The binder covers a mostly helical surface of a MarR family DNA-binding transcriptional regulator from Bacillaceae, where exposed hydrophobic side chains lie among charged and polar ones. The starting design, a 92-residue minibinder, meets this surface with its first two helices and the loop between them. All structures and effects described here are computed, and none has been confirmed by experiment.

Target sequence: MNTEEYKKIYLESLHALENIASYLQPKLPILSELQLTARQESIMIIFIRQEGMSLKDMAQRLGISKSAVTQSVNKLENEGLLIRSINEQNRREVTMSLGKTGRQLKKEFETFEASIIEDYITQLHLDDLKQVLETFRKFERIIKEGEQSTGQ

Starting design: SEEDYLDSIEDEGLSIPELKILLASKVFRYILVSARLSVVEAKIEAGGGDGDSDEGRRLRRLARRLRRKRRFYRRVIARLIRQLAEKIAEQQ

Structure prediction before any mutation:
Amino acid sequence: MNTEEYKKIYLESLHALENIASYLQPKLPILSELQLTARQESIMIIFIRQEGMSLKDMAQRLGISKSAVTQSVNKLENEGLLIRSINEQNRREVTMSLGKTGRQLKKEFETFEASIIEDYITQLHLDDLKQVLETFRKFERIIKEGEQSTGQ
Amino acid sequence: SEEDYLDSIEDEGLSIPELKILLASKVFRYILVSARLSVVEAKIEAGGGDGDSDEGRRLRRLARRLRRKRRFYRRVIARLIRQLAEKIAEQQ
């Protein structure tokens, strides 16, 4: 097999991805302006995807103490990113939901995703998209199997 | 500030899940900024100005801002990788 053809396709694919990224610039001004610490940012990244998570579940997911989560959540609540909710059927259960600023941040992410999908991705043929997905999954399996064989 | 964020990576004792989440986010942002910078630099070279036009000045200001962001993300990524490697070694 001619590895030069594989190299050419690989490099051209990288160039195409770079060009796509250059035309798609997410605007996330709230995240930049809030000056969150690394821990606070990790919490917000997870919570935007899975709203309603309890403090206990967040601590377990992040592998940190509940005390550490609580301290970071208190500051995020003070800044309007999160608010506490009490389950009316179980008052011992406290979950967090997005506050006003947090909902605006989530909307920024959702607006960016929606524009990419609705304006551009839907113009691609669905079968082509499925083939790309399958190719990436095959590559993932090849790498996993290769690393496990040498997983020394 | 950027220095405060960089310090927080080491100061907060981040867990492996936290480090992985942040690393994925910052690598993605680094790629985006680098791609945008390449386009802006190409426009400057193509005669986006001898430097005196309003467009040429705008492009050079944008390039400087993008370079600063790219450098910041690279520094963040380096610290996250170091912390992740240390945490993984501690588990073994």
């Amino acid at each position: 097999m001619n590895t030069e053809e594989y190299k050419k396709i690989y490099l051209e694919s990288l160039h195409a991805l770079e060009n796509i990224a250059s035309y798609l610039q997410p605007k996330l001004p709230i995240l930049s302006e809030l000056q969150l610490t690394a821990r606070q940012e990790s919490i917000m990244i997870i919570f935007i995807r899975q709203e309603g998570m309890s403090l206990k579940d967040m601590a377990q997911r992040l592998g940190i103490s509940k005390s550490a989560v609580t301290q970071s959540v208190n500051k995020l609540e003070n800044e309007g990113l999160l608010i506490r909710s009490i389950n009316e059927q179980n008052r011992r259960e406290v979950t967090m939901s997005l506050g006003k600023t947090g909902r605006q941040l989530k909307k920024e992410f959702e607006t960016f995703e929606a524009s990419i999908i609705e304006d551009y991705i839907t113009q691609l043929h669905l079968d082509d998209l499925k083939q790309v997905l399958e190719t990436f999954r095959k590559f993932e399996r090849i790498i996993k199997e290769g690393e496990q064989s040498t997983g020394q | 500030s950027e220095e405060d964020y960089l310090d927080s990576i080491e100061d907060e004792g981040l867990s492996i899940p936290e480090l992985k989440i942040l690393l994925a986010s910052k690598v993605f942002r680094y790629i985006l900024v680098s791609a945008r910078l390449s386009v802006v630099e190409a426009k400057i070279e193509a005669g986006g100005g001898d430097g005196d036009s309003d467009e040429g000045r705008r492009l050079r200001r944008l390039a400087r801002r993008l370079r600063r962001k790219r450098r910041f993300y690279r520094r963040v990524i380096a610290r996250l990788i170091r912390q992740l490697a240390e945490k993984i070694a501690e588990q073994q």

Each step changes the parent, the best design so far, and is compared with it.

Step 1 changes Arg36 to Leu and Arg57 to Ser, and predicted affinity falls. In the parent, Arg36 on helix 2 rests against target Gln25, while Arg57 on helix 3 has no steady contact. The variant cannot be placed reliably. Leucine may suit the polar glutamine less well, but the two changes are not separated.

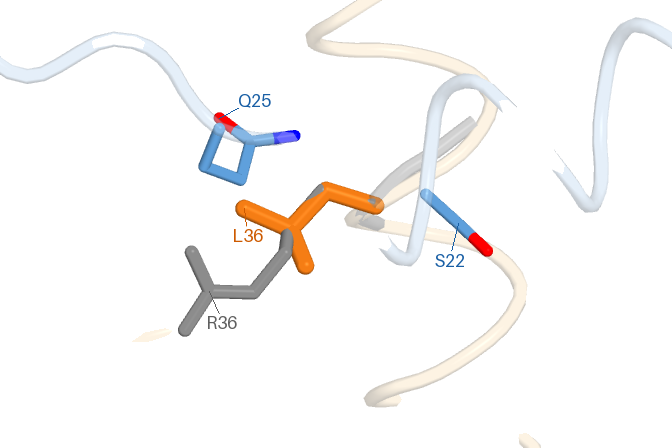
Arg36 to Leu, overlaid on the parent's pose near target Ser22 and Gln25, with the old side chain gray, the new one orange and target residues blue. Throughout, dashed lines are the polar contacts of just the one model drawn; a bond that most other predictions lack is treated as absent in the text.

Step 2, Pro17 to Tyr, leaves predicted binding about the same. Proline, early in helix 2, touches target Leu62. Tyrosine keeps this contact, reaches target Ile46 and hydrogen-bonds to target Arg61, while binder Ile21 trades target Ile45 for Ser42. The added contacts bring no net benefit, and the parent stays.

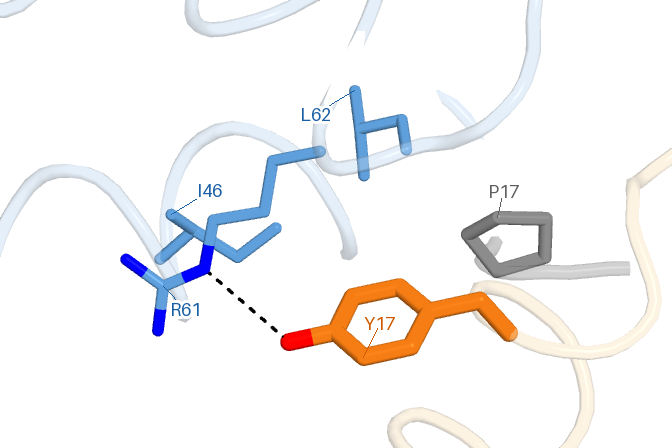
Pro17 to Tyr, with target Ile46, Arg61 and Leu62.

In step 3, Glu12 to Tyr is predicted to diminish binding sharply. Glu12 on helix 1 hydrogen-bonds to target Thr37 and the backbone of target Arg39, and its own backbone also bonds to that arginine. The variant has no dependable pose. A bulky, neutral ring probably cannot replace a carboxylate in this polar network.

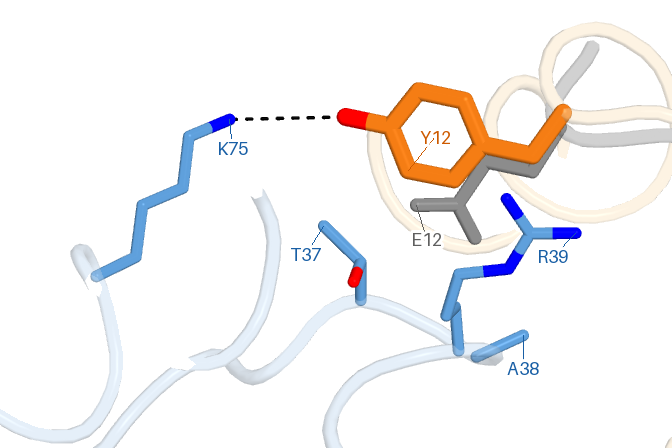
Glu12 to Tyr, with target Thr37, Ala38 and Arg39.

Step 4 pairs Tyr5 to Phe with Arg36 to Leu, and the variant underperforms in silico. Tyr5 on helix 1 lies against target Thr37, Ala38 and Glu41, hydrogen-bonding to the glutamate. Phenylalanine lacks the hydroxyl for that bond. The pose is uncertain, and the change at Arg36, shared with step 1, could also explain the loss.

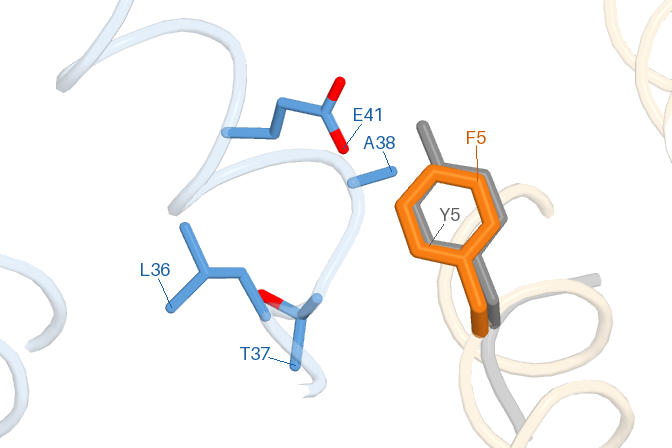
Tyr5 to Phe, with target Thr37, Ala38 and Glu41.

With Ser1 to Gly and Leu14 to Phe in step 5, the modelled interaction gets much weaker. Ser1 only grazes target Gln35, whereas Leu14, in the connecting loop, sits against target Ala38 and Arg39. A rigid ring may crowd that spot, although no trustworthy pose emerges to show it.

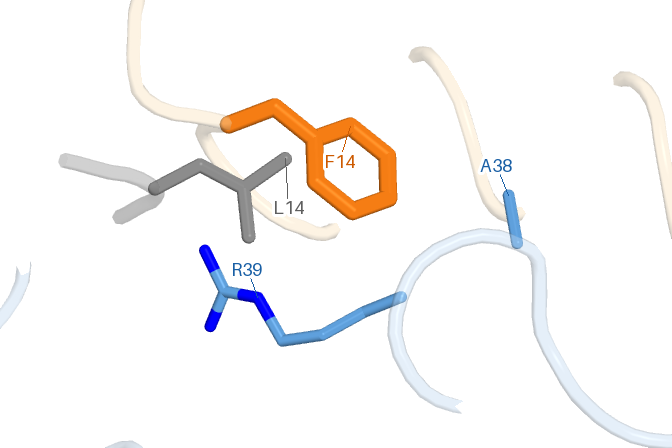
Leu14 to Phe, with target Ala38 and Arg39.

Step 6 combines Leu14 to Phe, Glu18 to Asp and Val39 to Ile, and predicted affinity falls steeply. Binder Glu18 on helix 2 forms a salt bridge with target Arg39, hydrogen-bonds to Ser42 and touches Leu62 and Ile64. Aspartate keeps the charge but may lack the reach. Binder Val39 merely brushes target Ser22. With the pose unresolved and Phe14 present again, the cause remains open.

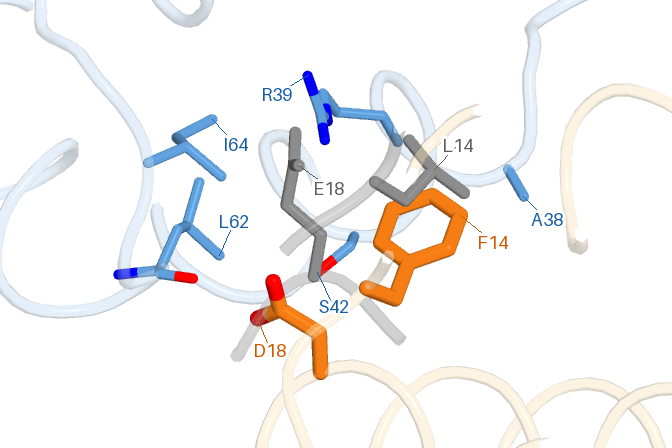
Glu18 to Asp and Leu14 to Phe, with target Ala38, Arg39, Ser42, Leu62 and Ile64.

Glu12 to Tyr and Leu32 to Asp, in step 7, underperform by a wide margin in silico. Leu32 on helix 2 lies on target Ala21 and Pro26, a nonpolar setting likely to disfavor a charge. No reliable complex is predicted, but Tyr12 alone already causes a large loss, so the aspartate's effect is unknown.

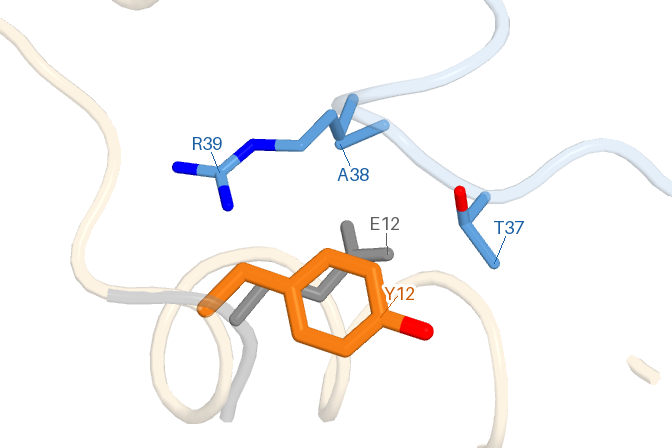
Glu12 to Tyr, with target Thr37, Ala38 and Arg39.

Step 8 changes Glu18 to Leu and Ala35 to Val, and the modelled interaction weakens greatly. Leucine can make neither the salt bridge to target Arg39 nor the hydrogen bond to Ser42. Valine adds a branch where binder Ala35, on helix 2, fits against target Ala21 and Ser22. Either change could account for the ill-defined pose.

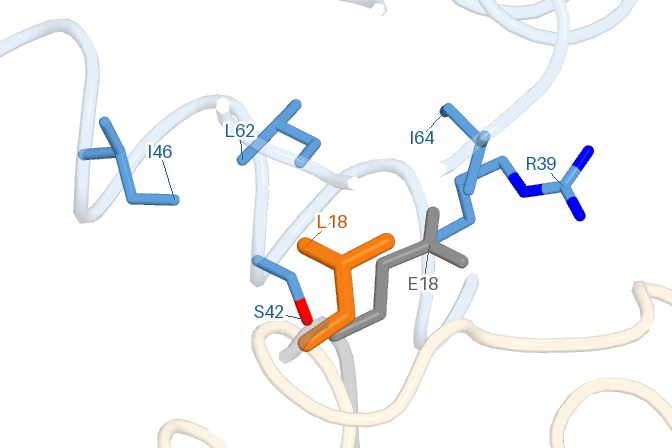
Glu18 to Leu, with target Arg39, Ser42, Leu62 and Ile64.

In step 9, Tyr5 to Ile, Glu18 to Phe and Arg29 to Leu are together predicted to diminish binding severely. In the parent, Tyr5 hydrogen-bonds to target Glu41, Arg29 on helix 2 forms a salt bridge with it, and Glu18 pairs with target Arg39. The hydrophobic replacements can make none of these bonds, which plausibly explains why the variant finds no convincing placement.

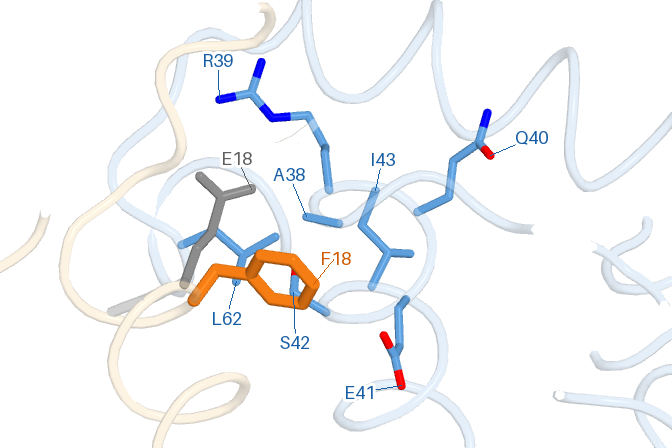
Glu18 to Phe, overlaid on the parent's pose near target Arg39, Ser42 and Leu62.

Step 10 introduces Glu12 to Leu, Ile21 to Pro and Ala35 to Asn, and predicted affinity falls a long way. Leucine removes the carboxylate beside target Thr37. Proline may distort helix 2 where Ile21 covers target Ile45 and Ile46, and asparagine adds polar bulk near target Ala21. The pose is unreliable, and no single change can be blamed.

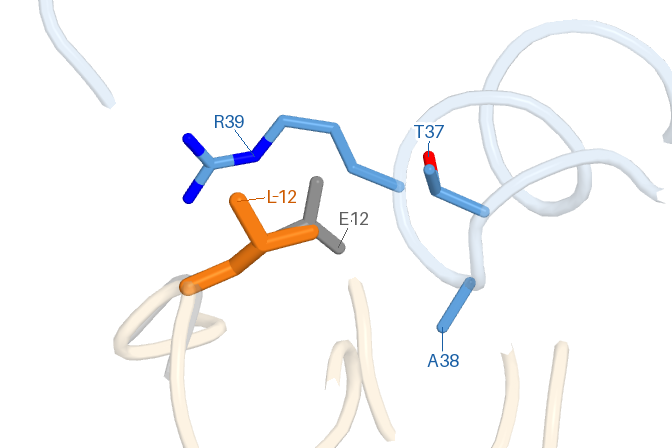
Glu12 to Leu, with target Thr37, Ala38 and Arg39.

With Tyr5 to Phe, Glu18 to Asp and Arg36 to Lys, step 11 underperforms in silico. Each change is conservative, yet the set removes the hydroxyl bonded to target Glu41, shortens the acid facing target Arg39 and alters the side chain on target Gln25. The pose is again uncertain, suggesting that exact geometry matters at one or more of these sites.

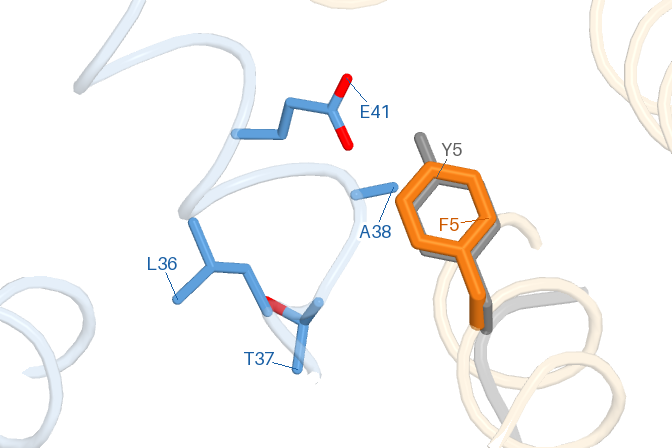
Tyr5 to Phe, with target Thr37, Ala38 and Glu41.

Step 12 changes Ser38 to Lys and Ile81 to Thr, and predicted affinity rises. Ser38 on helix 2 has no steady target contact, but the longer, positive lysine forms a salt bridge with the target's Glu18. Position 81 on helix 3 makes no lasting contact before or after. The bridge is the likelier cause, though it is not isolated. Both changes enter the new parent.

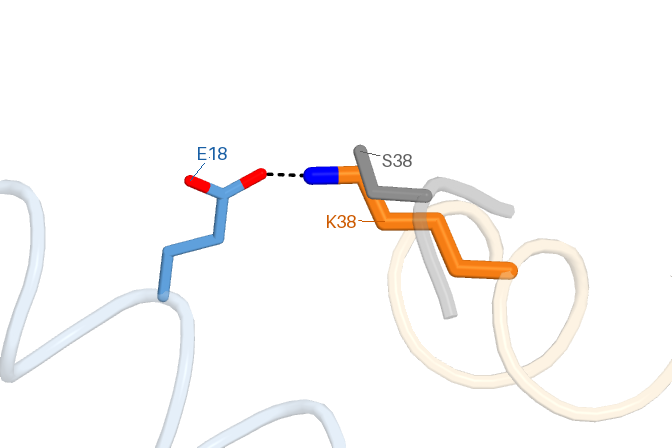
Ser38 to Lys, with target Glu18.

In step 13, Leu22 to Ile makes the modelled interaction weaker. Leu22 on helix 2 nestles against target Ala38, Glu41 and Ser42. Isoleucine loses Ala38, although binder Ile21 picks up target Ser42. Branching nearer the backbone seems to fit this site less well, and the leucine is kept.

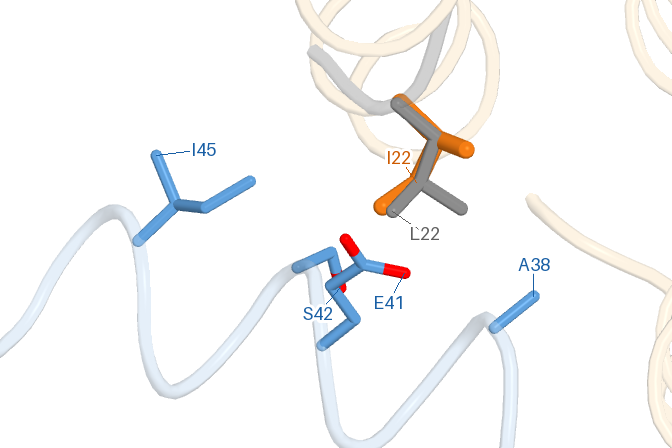
Leu22 to Ile, with target Ala38, Glu41, Ser42 and Ile45.

Step 14, Ser8 to Tyr with Gly13 to Thr, is predicted to diminish binding. Ser8 on helix 1 hydrogen-bonds to the backbone of target Ala38; tyrosine lies along target Thr37, Ala38 and Arg39 without that bond. Thr13 keeps the loop's backbone bond to Arg39. The binder shifts, and its Glu12 exchanges hydrogen bonds with target Thr37 and Arg39 for a salt bridge to the arginine. Added bulk at either position may disturb this close fit.

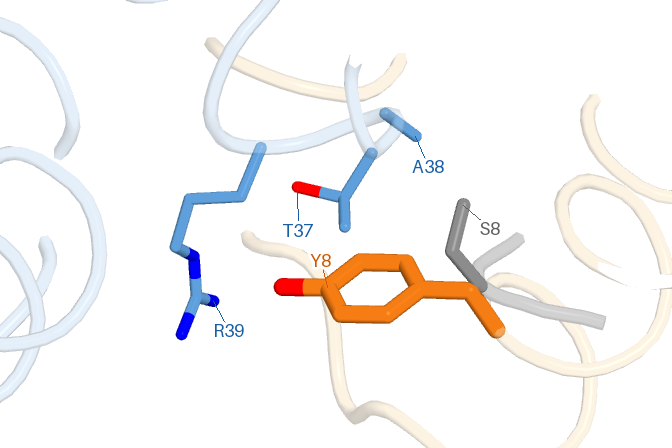
Ser8 to Tyr, with target Thr37, Ala38 and Arg39.

In step 15, Pro17 to Glu outperforms the parent in silico. Glutamate retains the contact with target Leu62 and adds a salt bridge to target Arg61. Since tyrosine also reaches that arginine without benefit, the complementary charge probably matters more than contact alone. Glu17 is carried forward.

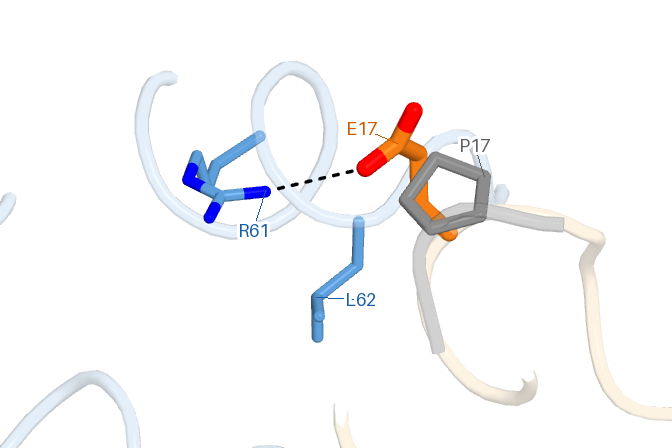
Pro17 to Glu, with target Arg61 and Leu62.

With Ile21 to Phe and Arg29 to Met in step 16, the modelled interaction gets far weaker. Phenylalanine keeps target Ile45 and Ile46 and adds Ser42. In this parent, Arg29 touches target Leu28 and hydrogen-bonds to the backbone of target Pro29; methionine holds neither. Binder Leu14, Glu18 and Leu22 lose contact with target Ala38, Ser42 and Glu41, respectively. The ring may wedge the surfaces apart, or the arginine may be needed as an anchor.

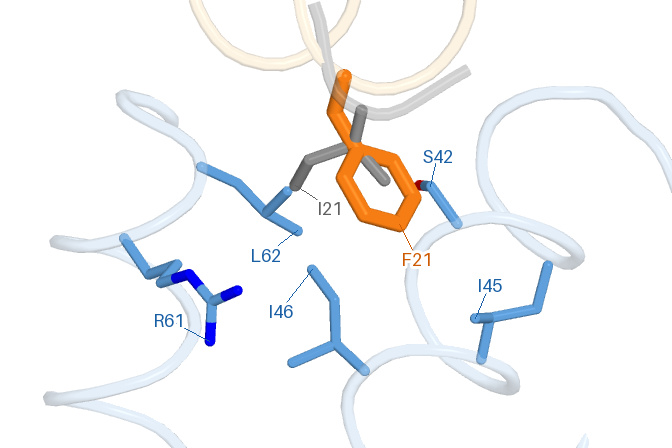
Ile21 to Phe, with target Ser42, Ile45 and Ile46.

Step 17 changes Ile31 to Phe, Leu32 to Phe and Val39 to Arg, all on helix 2, and is predicted to boost binding. Ile31 has no steady contact, whereas Phe31 lies on target Leu17, Glu18 and Ala21. Phe32 keeps the leucine's current contacts with target Ala21, Gln25 and Leu28 and adds Leu24. Binder Arg39 touches target Ser22, as valine does, and also hydrogen-bonds to target Tyr23. Fuller coverage of this target helix probably explains the gain, which belongs to the set. All three changes are kept.

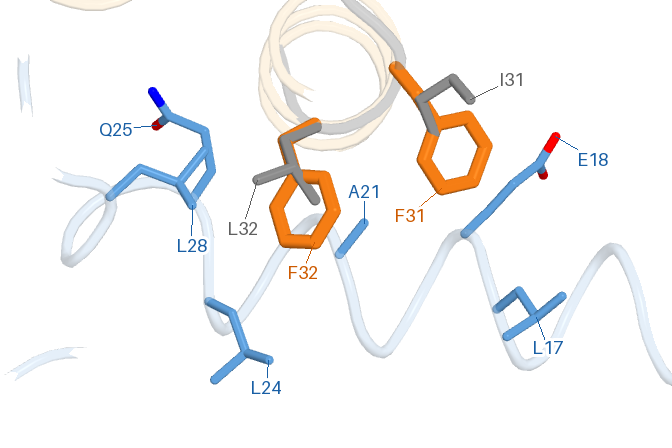
Leu32 to Phe and Ile31 to Phe, with target Leu17, Glu18, Ala21, Leu24, Gln25 and Leu28.

The best design carries the changes from steps 12, 15 and 17. It far outperforms the start in silico, and its interface is predicted with confidence. In this model, binder Glu17 still touches target Leu62, but its bridge to Arg61 is not seen, so that pairing is less certain.

Final design: SEEDYLDSIEDEGLSIEELKILLASKVFRYFFVSARLKRVEAKIEAGGGDGDSDEGRRLRRLARRLRRKRRFYRRVIARLTRQLAEKIAEQQ

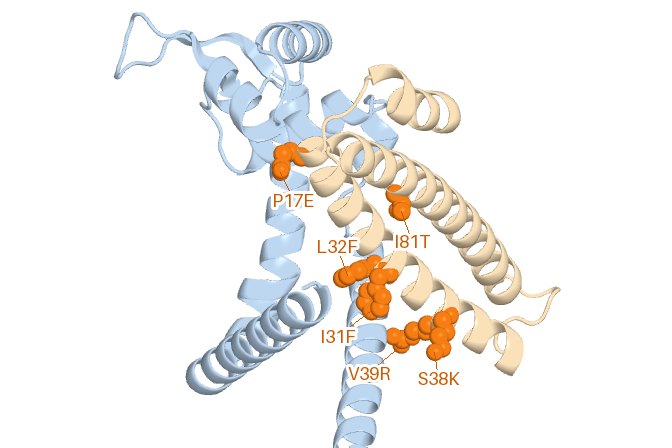
The final complex, with the target pale blue, the binder pale orange and side chains that differ from the start as orange spheres.

Against this target, the predictions favor preserving the polar network around target Thr37 to Ser42. Binder Tyr5 and Lys26 engage target Glu41, Ser8 and Glu12 bond to the Thr37 to Arg39 segment, and Glu18 pairs with target Arg39 and Ser42. Aliphatic Leu14, Ile21 and Leu22 pack alongside. Single changes support keeping Glu12 and Leu22, while the case for the others rests on contacts or combined changes.

Around this core, the predictions favor an acid at binder position 17 near target Arg61, a lysine at 38 facing target Glu18, aromatic rings at 31 and 32 over the target's Leu17 to Leu28 stretch, and an arginine at 39 reaching target Tyr23. Small Ala35 and long, polar Arg29 and Arg36 remain in place. They disfavor designs that strip the core of its charges and hydrogen bonds, put rings at positions 8, 12, 14 or 21, or introduce proline at 21.